Nanobody variants against the J domain of C63.13

The target was the J domain of uncharacterized J domain-containing protein C63.13 from Schizosaccharomyces pombe.

Target sequence: DYYAILNITPKASAEEIKYAYKKAALETHPDRVSPSARARATEQFQLVNEAYYVLSDNSRRAQYDRES

Starting nanobody, numbered sequentially along the chain: EVQLLESGGGLVQPGGSLRLSCAASGFTFRYHFMSWVRQAPGKGPEWVSGITAYRGVTYYARSVEGRFTISRDNSKNTLYLQMNSLRAEDTAVYYCAKVRIVLAGRNPLYVDHRGQGTLVTVSS

Computed backbone of the complex, before any changes:
Amino acid sequence: DYYAILNITPKASAEEIKYAYKKAALETHPDRVSPSARARATEQFQLVNEAYYVLSDNSRRAQYDRES
Amino acid sequence: EVQLLESGGGLVQPGGSLRLSCAASGFTFRYHFMSWVRQAPGKGPEWVSGITAYRGVTYYARSVEGRFTISRDNSKNTLYLQMNSLRAEDTAVYYCAKVRIVLAGRNPLYVDHRGQGTLVTVSS
Repeated sequence: DYYAILNITPKASAEEIKYAYKKAALETHPDRVSPSARARATEQFQLVNEAYYVLSDNSRRAQYDRES
Repeated sequence: EVQLLESGGGLVQPGGSLRLSCAASGFTFRYHFMSWVRQAPGKGPEWVSGITAYRGVTYYARSVEGRFTISRDNSKNTLYLQMNSLRAEDTAVYYCAKVRIVLAGRNPLYVDHRGQGTLVTVSS
């Protein structure tokens, strides 16, 4: 669930989604973890980026909400 | 090492169908947005379709929407493209692409790696 990945509700405004993305991106950034954890952190960072890619555009968000 | 191996291309008549496959290795397939990109002779690359890592949400270029279906099988690390109602304009080399989402640019779907491609020729 993209809303869960960003730690927000499905009712979140565009502004709330943007804020949540910035917070999640900082928390999952590969530079914030030990070298041994960087591969996993990089994969999690990509999921955070995908969540924002889908939720930040009205059309992509509407499609996601319909098909979930 | 990231490897993407496309297959399933060939010669087909207009109106026909083909199913492309892409075997992926060297990365955790289920965590990545995946795409098909094609390049017709003498033209630049054209994005065809994409599928999200989470929940498999699908997106299509307008030129193929309704005719092509992208899918993935995460248990087999395989990406698919079902192509129906093929037209001469679909003739191209089709590439499987591992996408890195970069949110700072005009095109957020950056192709990180792609395979060698598989040729699809649609001809009478």

All structures and rankings here came from computed predictions, and no affinity was measured.

Variant 1. I101Y put an aromatic ring into the binder's CDR3. Ile101 had rested against target Asn49, Glu50 and Tyr53, with its backbone hydrogen-bonded to Gln46 and Asn49. The variant ranked about level with the starting design, which remained the running best. The binder shifted, bringing Tyr101 against target Phe45 and His32 against target Gln46, while hydrogen bonds to target Glu43 and Asp1 disappeared. Gains and losses in the new pose probably offset each other.

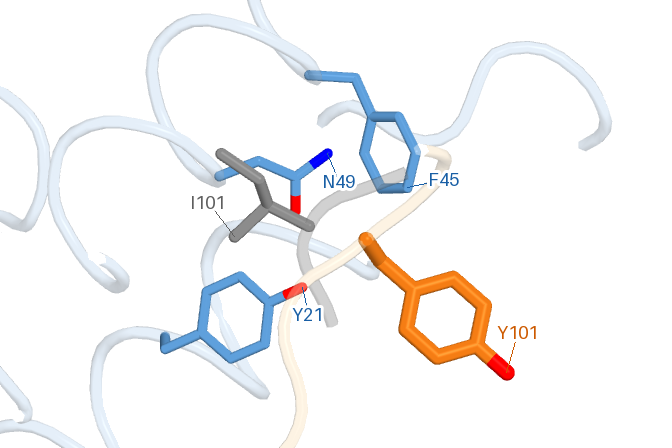
I101Y with the old binder laid onto the new pose, showing the old side chain in gray, the new one in orange and target Tyr21, Phe45 and Asn49 in blue. Each close-up shows one of several predicted models, with close polar atoms joined by dashes; a bond that most other predictions lack is treated as absent in the text.

Variant 2. T58R/R100P changed CDR2 and CDR3 together. The backbone of Thr58 had hydrogen-bonded to target Gln63, and Arg100 had only grazed target Gln46. The pair was predicted to impair binding and was dropped. No reliable pose emerged from which to read new contacts. Proline restricts the backbone and may have disturbed the hydrogen bonds of neighbouring Ile101, but either substitution could have been responsible.

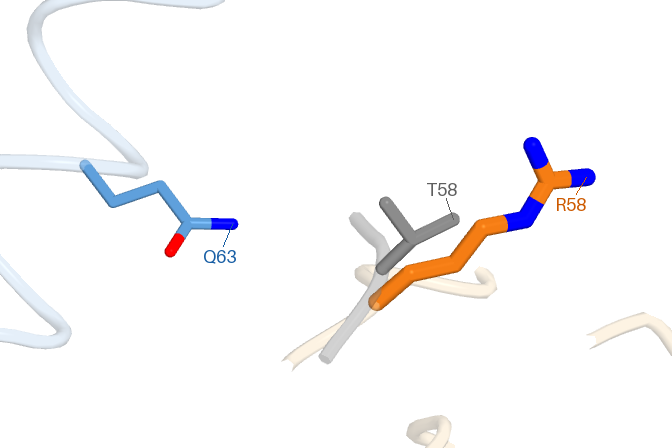
T58R shown with target Gln63.

Variant 3. Y31H/L103W altered Tyr31 in CDR1, which had lain against target Glu43 and Leu47, and Leu103 in CDR3, which had sat among target Tyr21, Asn49, Tyr52 and Tyr53. This variant ranked far lower than the running best, and the binder could not be placed with confidence. Tryptophan may have been too bulky for the tyrosine-lined site, although its effect was not separated from that of the smaller ring at position 31.

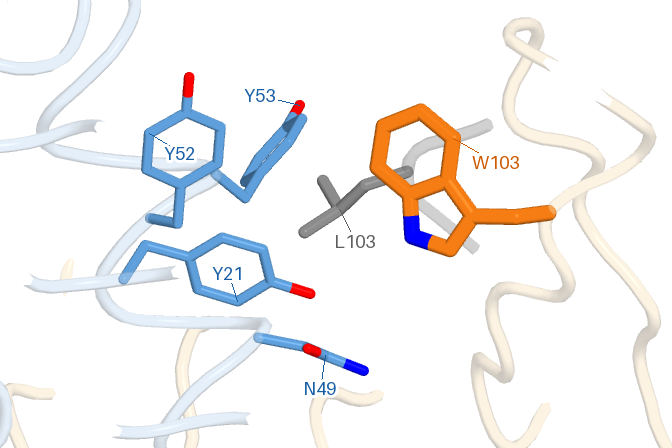
L103W laid onto the earlier design's pose, with target Tyr21, Asn49, Tyr52 and Tyr53.

Variant 4. V57F/R100Y introduced aromatic side chains in CDR2 and CDR3. Val57 had contacted target Tyr64, while Arg100 had scarcely reached target Gln46. The combination was predicted to stabilize the complex greatly and became the running best. Phe57 kept the Tyr64 contact and extended to target Glu67, and Tyr100 settled against Gln46, although binder Tyr54 lost its backbone hydrogen bond to target Tyr2. Both rings plausibly covered more of the target's helical surface, and neither could be credited alone.

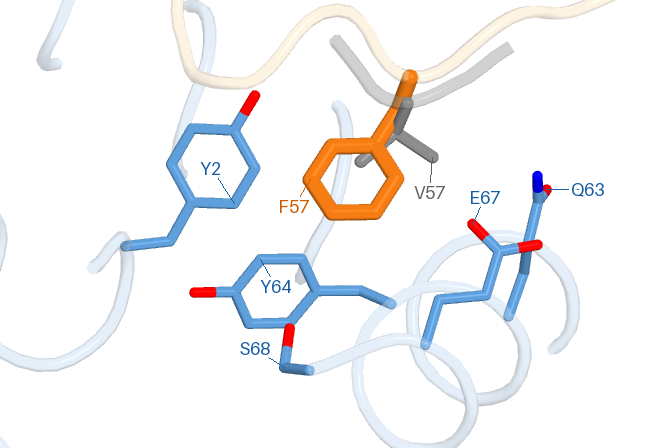
V57F with target Tyr2, Gln63, Tyr64, Glu67 and Ser68.

Variant 5. T28G/V99Y replaced Thr28 in CDR1, a hydrogen-bond partner of target Glu43, and Val99 in CDR3, which had brushed target Gln46. The result was far inferior by the score. Gly28 made no lasting contact, and Tyr99 still hardly met Gln46. Binder His32 gained contact with Gln46, but Ile101 lost its backbone hydrogen bond to that residue, and Phe33 and Leu103 came away from target Glu50 and Asn49, respectively. The missing threonine hydroxyl, crowding by tyrosine, or both may have loosened the fit.

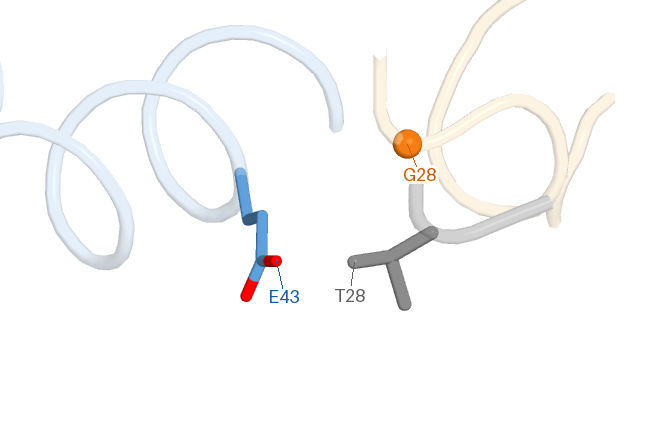
T28G beside target Glu43.

Variant 6. I101R/L109N exchanged two hydrophobic CDR3 residues for polar ones. Ile101 had touched target Asn49 and Glu50, with backbone hydrogen bonds to Gln46 and Asn49, and Leu109 had leaned on target Tyr53. These substitutions were predicted to destabilize the complex severely. The modelled pose was too uncertain to assign contacts. Loss of nonpolar packing against the target helix was a reasonable explanation, with the share of each position unknown.

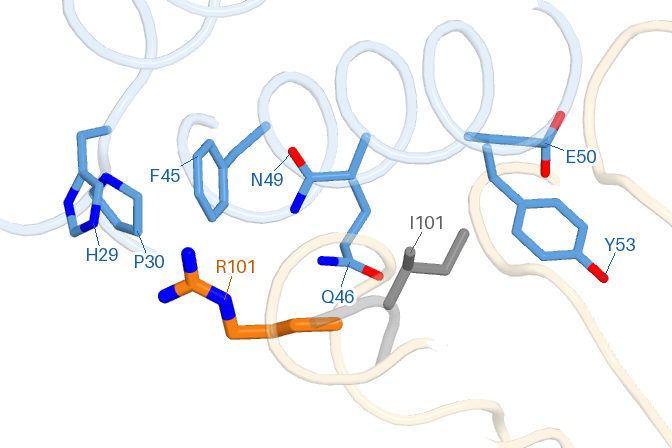
I101R laid onto the earlier design's pose, with target residues including Gln46, Asn49, Glu50 and Tyr53.

Variant 7. Y59Q/V99T changed Tyr59 in CDR2, which had lain against target Arg60, and Val99, in marginal contact with target Gln46. The variant ranked far below the running best and gave no dependable binding geometry. Glutamine lacks the flat ring that often packs well against arginine, which may have mattered. Threonine resembles valine in shape, but its added polarity could also have unsettled the base of CDR3.

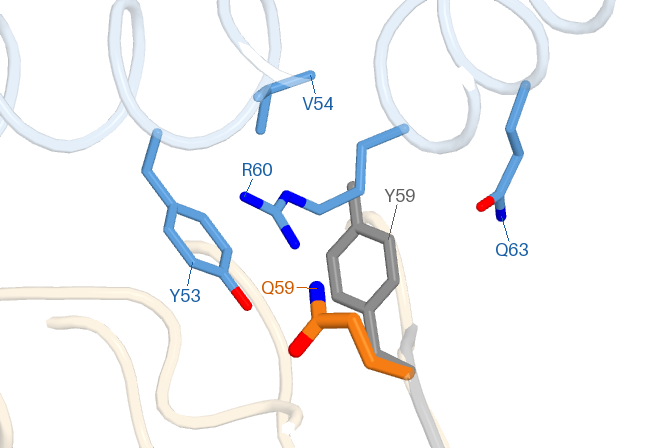
Y59Q laid onto the earlier design's pose, with target Tyr53, Val54, Arg60 and Gln63.

Variant 8. I101S shortened the CDR3 residue that had packed against target Asn49 and Glu50 and hydrogen-bonded through its backbone to Gln46 and Asn49. This single substitution was predicted to impair binding sharply, and the binder's placement became uncertain. Serine can in principle form the same backbone bonds, so the loss pointed to the side chain. Since tyrosine had been tolerated in variant 1, the position seemed to need enough bulk to pack against the target.

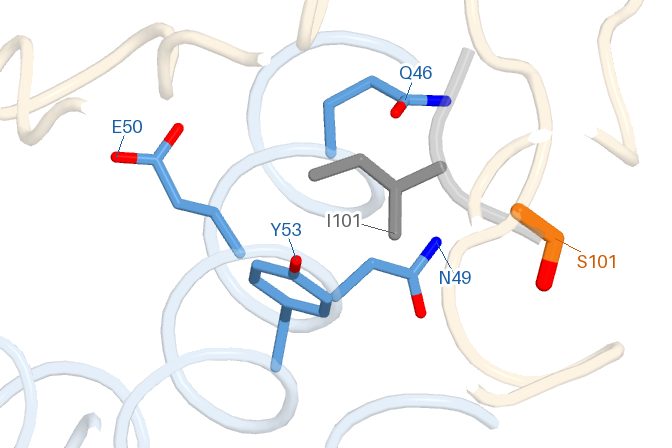
I101S with target Gln46, Asn49, Glu50 and Tyr53.

Variant 9. L103H placed an imidazole ring where Leu103 had been surrounded by target Tyr21, Asn49, Tyr52 and Tyr53. It was superior by the score and joined V57F/R100Y in the running best. His103 retained all of those contacts and added a hydrogen bond to the backbone of Asn49. A compact ring with polar nitrogens apparently suited this site, fitting among the tyrosines while making a bond that leucine's side chain could not.

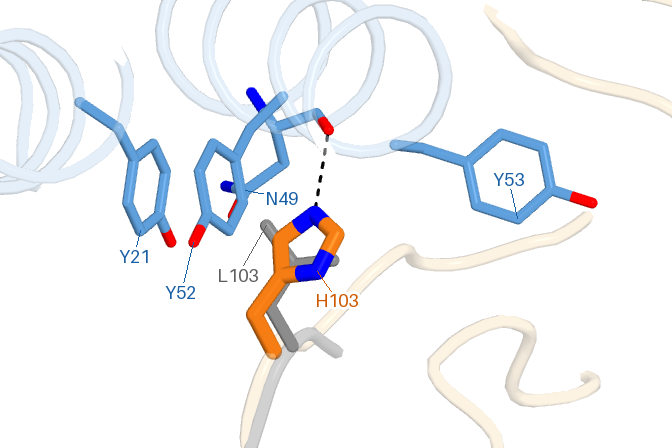
L103H among target Tyr21, Asn49, Tyr52 and Tyr53.

Variant 10. Y59I/P108L altered Tyr59, now in contact with target Tyr53 and Arg60, and Pro108 in CDR3, which had also touched Tyr53. The pair ranked much lower. Ile59 kept both partners, but Leu108 had no consistent one. Binder Thr52 and Tyr54 gained contacts, whereas Tyr100 left target Phe45 and His103 lost both its packing and its hydrogen bond with target Asn49. Removing the rigid proline may have changed the shape of CDR3, though a cost from losing the Tyr59 ring could not be excluded.

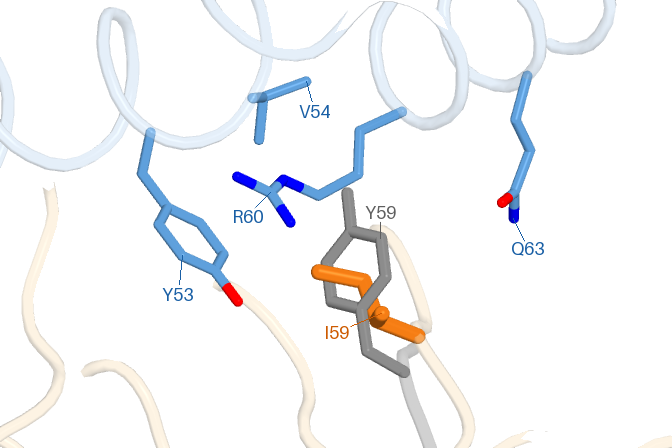
Y59I with target Tyr53, Val54, Arg60 and Gln63.

Variant 11. Y31F removed the hydroxyl from Tyr31 in CDR1, which had rested on target Glu43. The variant was essentially indistinguishable by the score, so the running best stayed as it was. Phe31 met Glu43 just as tyrosine had, suggesting that the ring supplied the contact and the hydroxyl contributed little.

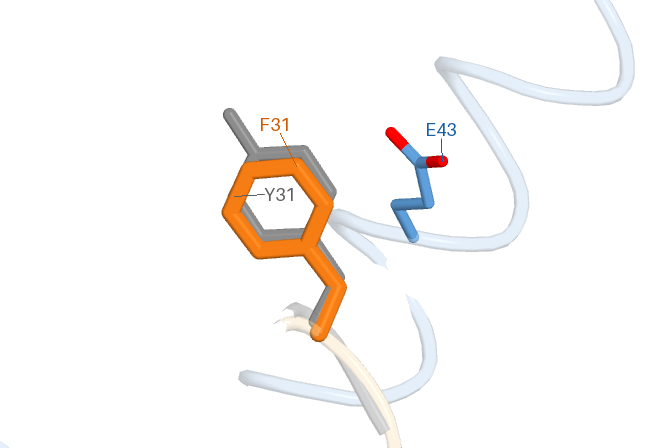
Y31F beside target Glu43.

Variant 12. Y54G/L109Q replaced Tyr54 in CDR2 and Leu109 in CDR3. Tyr54 had covered target Asp1 and Tyr2, hydrogen-bonded to the Asp1 backbone, and used its own backbone to bond with Tyr2 and Glu50. Leu109 had adjoined target Tyr53. The changes were predicted to destabilize the complex substantially. Gly54 held no persistent contact, while Gln109 hydrogen-bonded to Tyr53, and binder Thr58 and Tyr59 picked up target Gln63 and Val54, respectively. These additions apparently could not make up for the lost Tyr54 network, the lost leucine packing, or both.

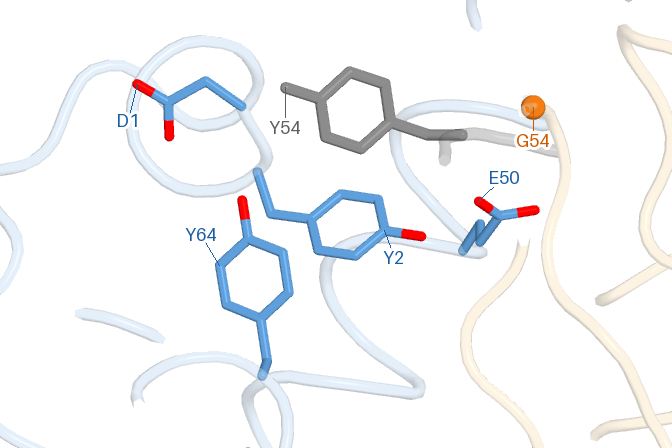
Y54G with target Asp1, Tyr2, Glu50 and Tyr64.

Variant 13. F57K/P108L changed Phe57, which had touched target Tyr2, Tyr64 and Glu67, and Pro108, which had sat against target Tyr53. By the score, the variant was greatly inferior. It yielded no trustworthy pose, so there was no evidence that lysine paired with Glu67. Lost aromatic packing and a more flexible CDR3 were both plausible causes. P108L had now appeared in two large declines, but never alone.

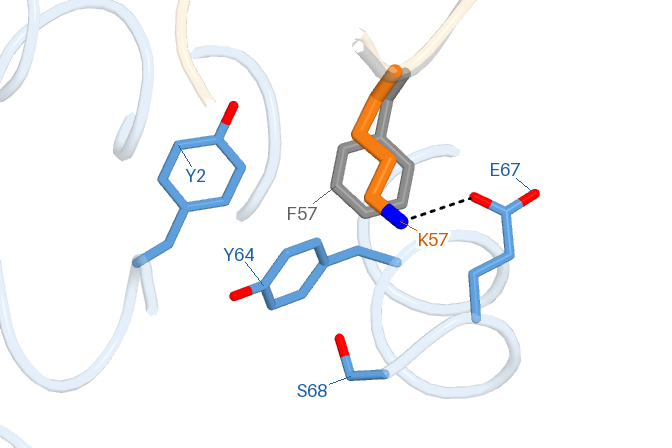
F57K with target Tyr2, Tyr64, Glu67 and Ser68.

Variant 14. T52E put an acidic side chain in CDR2, where Thr52 had contacted target Glu50. The substitution was predicted to impair binding and was not kept. Glu52 hydrogen-bonded to target Tyr2 but also lay close to the negatively charged Glu50. Other contacts were traded, with binder Tyr31 gaining target Leu47, for example, while Phe33 lost Glu50 and Phe57 lost target Tyr64. Repulsion between the carboxylates probably outweighed the new hydrogen bond.

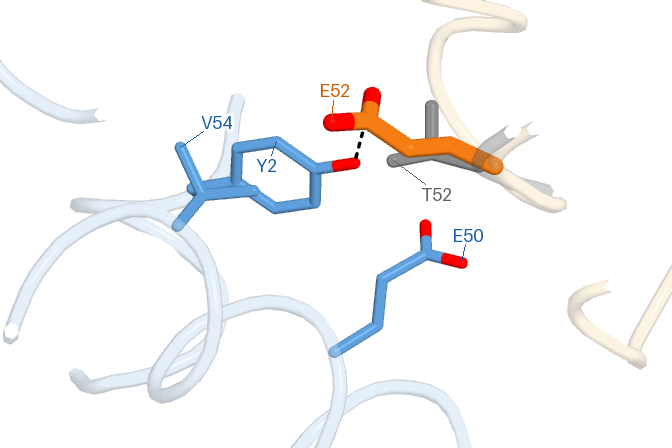
T52E with target Tyr2, Glu50 and Val54.

Variant 15. F57S/I101E replaced the ring that had met target Tyr2, Tyr64 and Glu67, along with Ile101, which had touched target Asn49 and Glu50 and made a backbone hydrogen bond to Gln46. It ranked lower than the running best. Ser57 found no regular partner, and Glu101 lay against target Phe45 in a shifted pose. As in variant 1, binder His32 reached Gln46 and Tyr54 left target Asp1. This rearrangement may have partly compensated for the packing lost at the two positions.

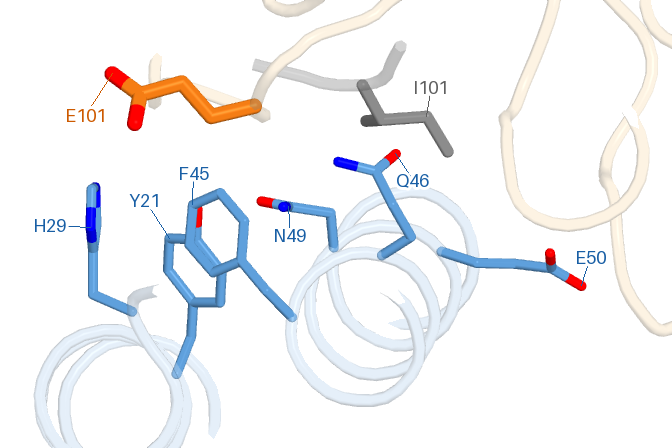
I101E with target residues including Phe45, Gln46, Asn49 and Glu50.

Variant 16. L109A trimmed Leu109, the CDR3 residue lying against target Tyr53, to a methyl side chain. The change was predicted to destabilize the complex markedly. Ala109 no longer held a contact with the target, and no other contacts changed. Leucine's hydrophobic cover over the Tyr53 ring therefore appeared important, consistent with the large declines of the paired variants carrying asparagine or glutamine here.

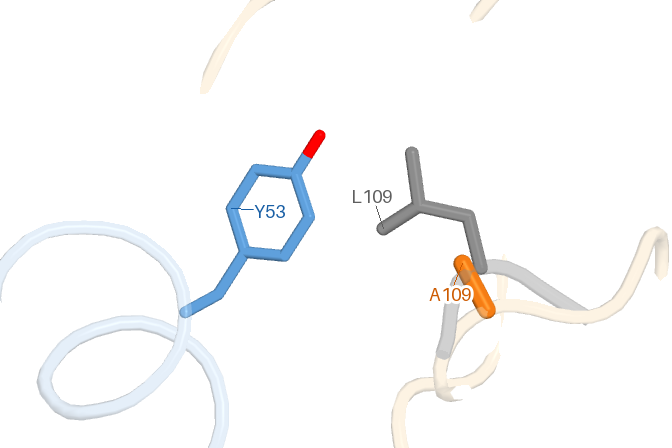
L109A beside target Tyr53.

Variant 17. Y31F/H32Y changed adjacent CDR1 residues. Tyr31 had packed against target Glu43, which His32 had only skimmed. The pair was predicted to improve binding and became the running best. Phe31 contacted target Glu43 and Leu47, and Tyr32 lay against Glu43 and Gln46. Because Y31F alone had been neutral on the same background, the gain probably came from the larger ring at position 32 reaching the helix, although cooperation between the substitutions remained possible.

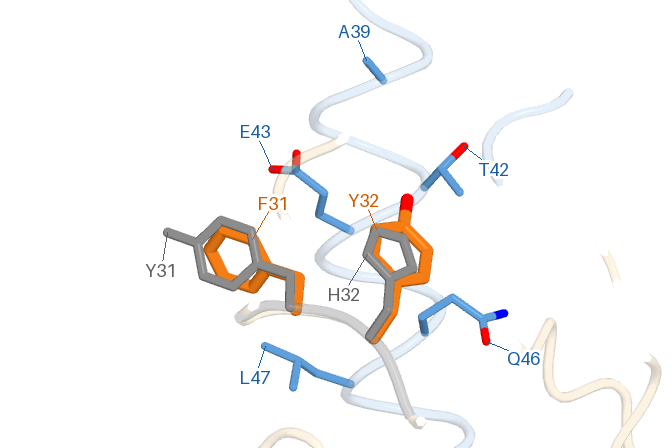
Y31F/H32Y with target Ala39, Thr42, Glu43, Gln46 and Leu47.

The best design overall was variant 17, which carried Y31F/H32Y/V57F/R100Y/L103H. It ranked far higher than the starting nanobody, and its interface was predicted with confidence.

Final sequence: EVQLLESGGGLVQPGGSLRLSCAASGFTFRFYFMSWVRQAPGKGPEWVSGITAYRGFTYYARSVEGRFTISRDNSKNTLYLQMNSLRAEDTAVYYCAKVYIVHAGRNPLYVDHRGQGTLVTVSS

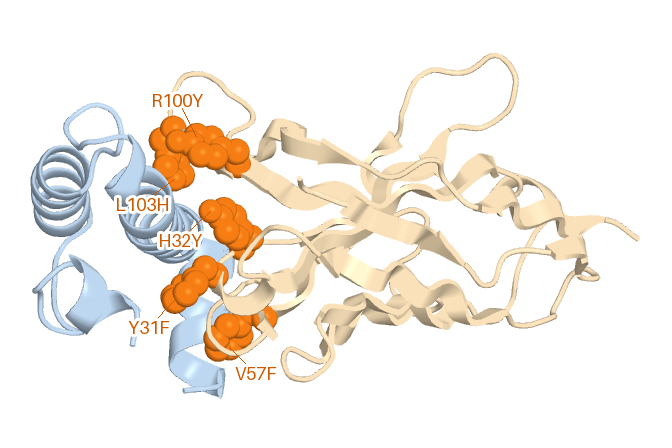
The whole final complex, with the target in pale blue, the binder in pale orange and the side chains that differ from the start as orange spheres.

The predictions favored a binder that covered the helical target surface from Glu43 to Tyr53 with aromatic and hydrophobic side chains. Single substitutions gave the clearest guidance in CDR3. Position 101 needed bulk, with isoleucine packing against target Asn49 and Glu50 and tyrosine tolerated in a shifted pose. Position 103 favored histidine, which fitted among the target tyrosines and hydrogen-bonded to the Asn49 backbone. Position 109 favored leucine against target Tyr53.

Paired substitutions supported aromatic rings around this core: binder Tyr32 on target Glu43 and Gln46, Tyr100 on target Phe45 and Gln46, and Phe57 on target Tyr64 and Glu67. Binder position 31 accepted either tyrosine or phenylalanine. The predictions also favored retaining binder Thr28, Tyr54, Tyr59 and Pro108, although each was changed only alongside another residue.

They disfavored small side chains at binder positions 101 and 109, and a negative charge at position 52 beside target Glu50. Less certainly, they also disfavored tryptophan at 103, proline at 100 and polar replacements for the rings at 57 and 59. An added hydrogen bond was favored when the existing packing was preserved, as with His103, but did not rescue variants that gave up packing or brought like charges together.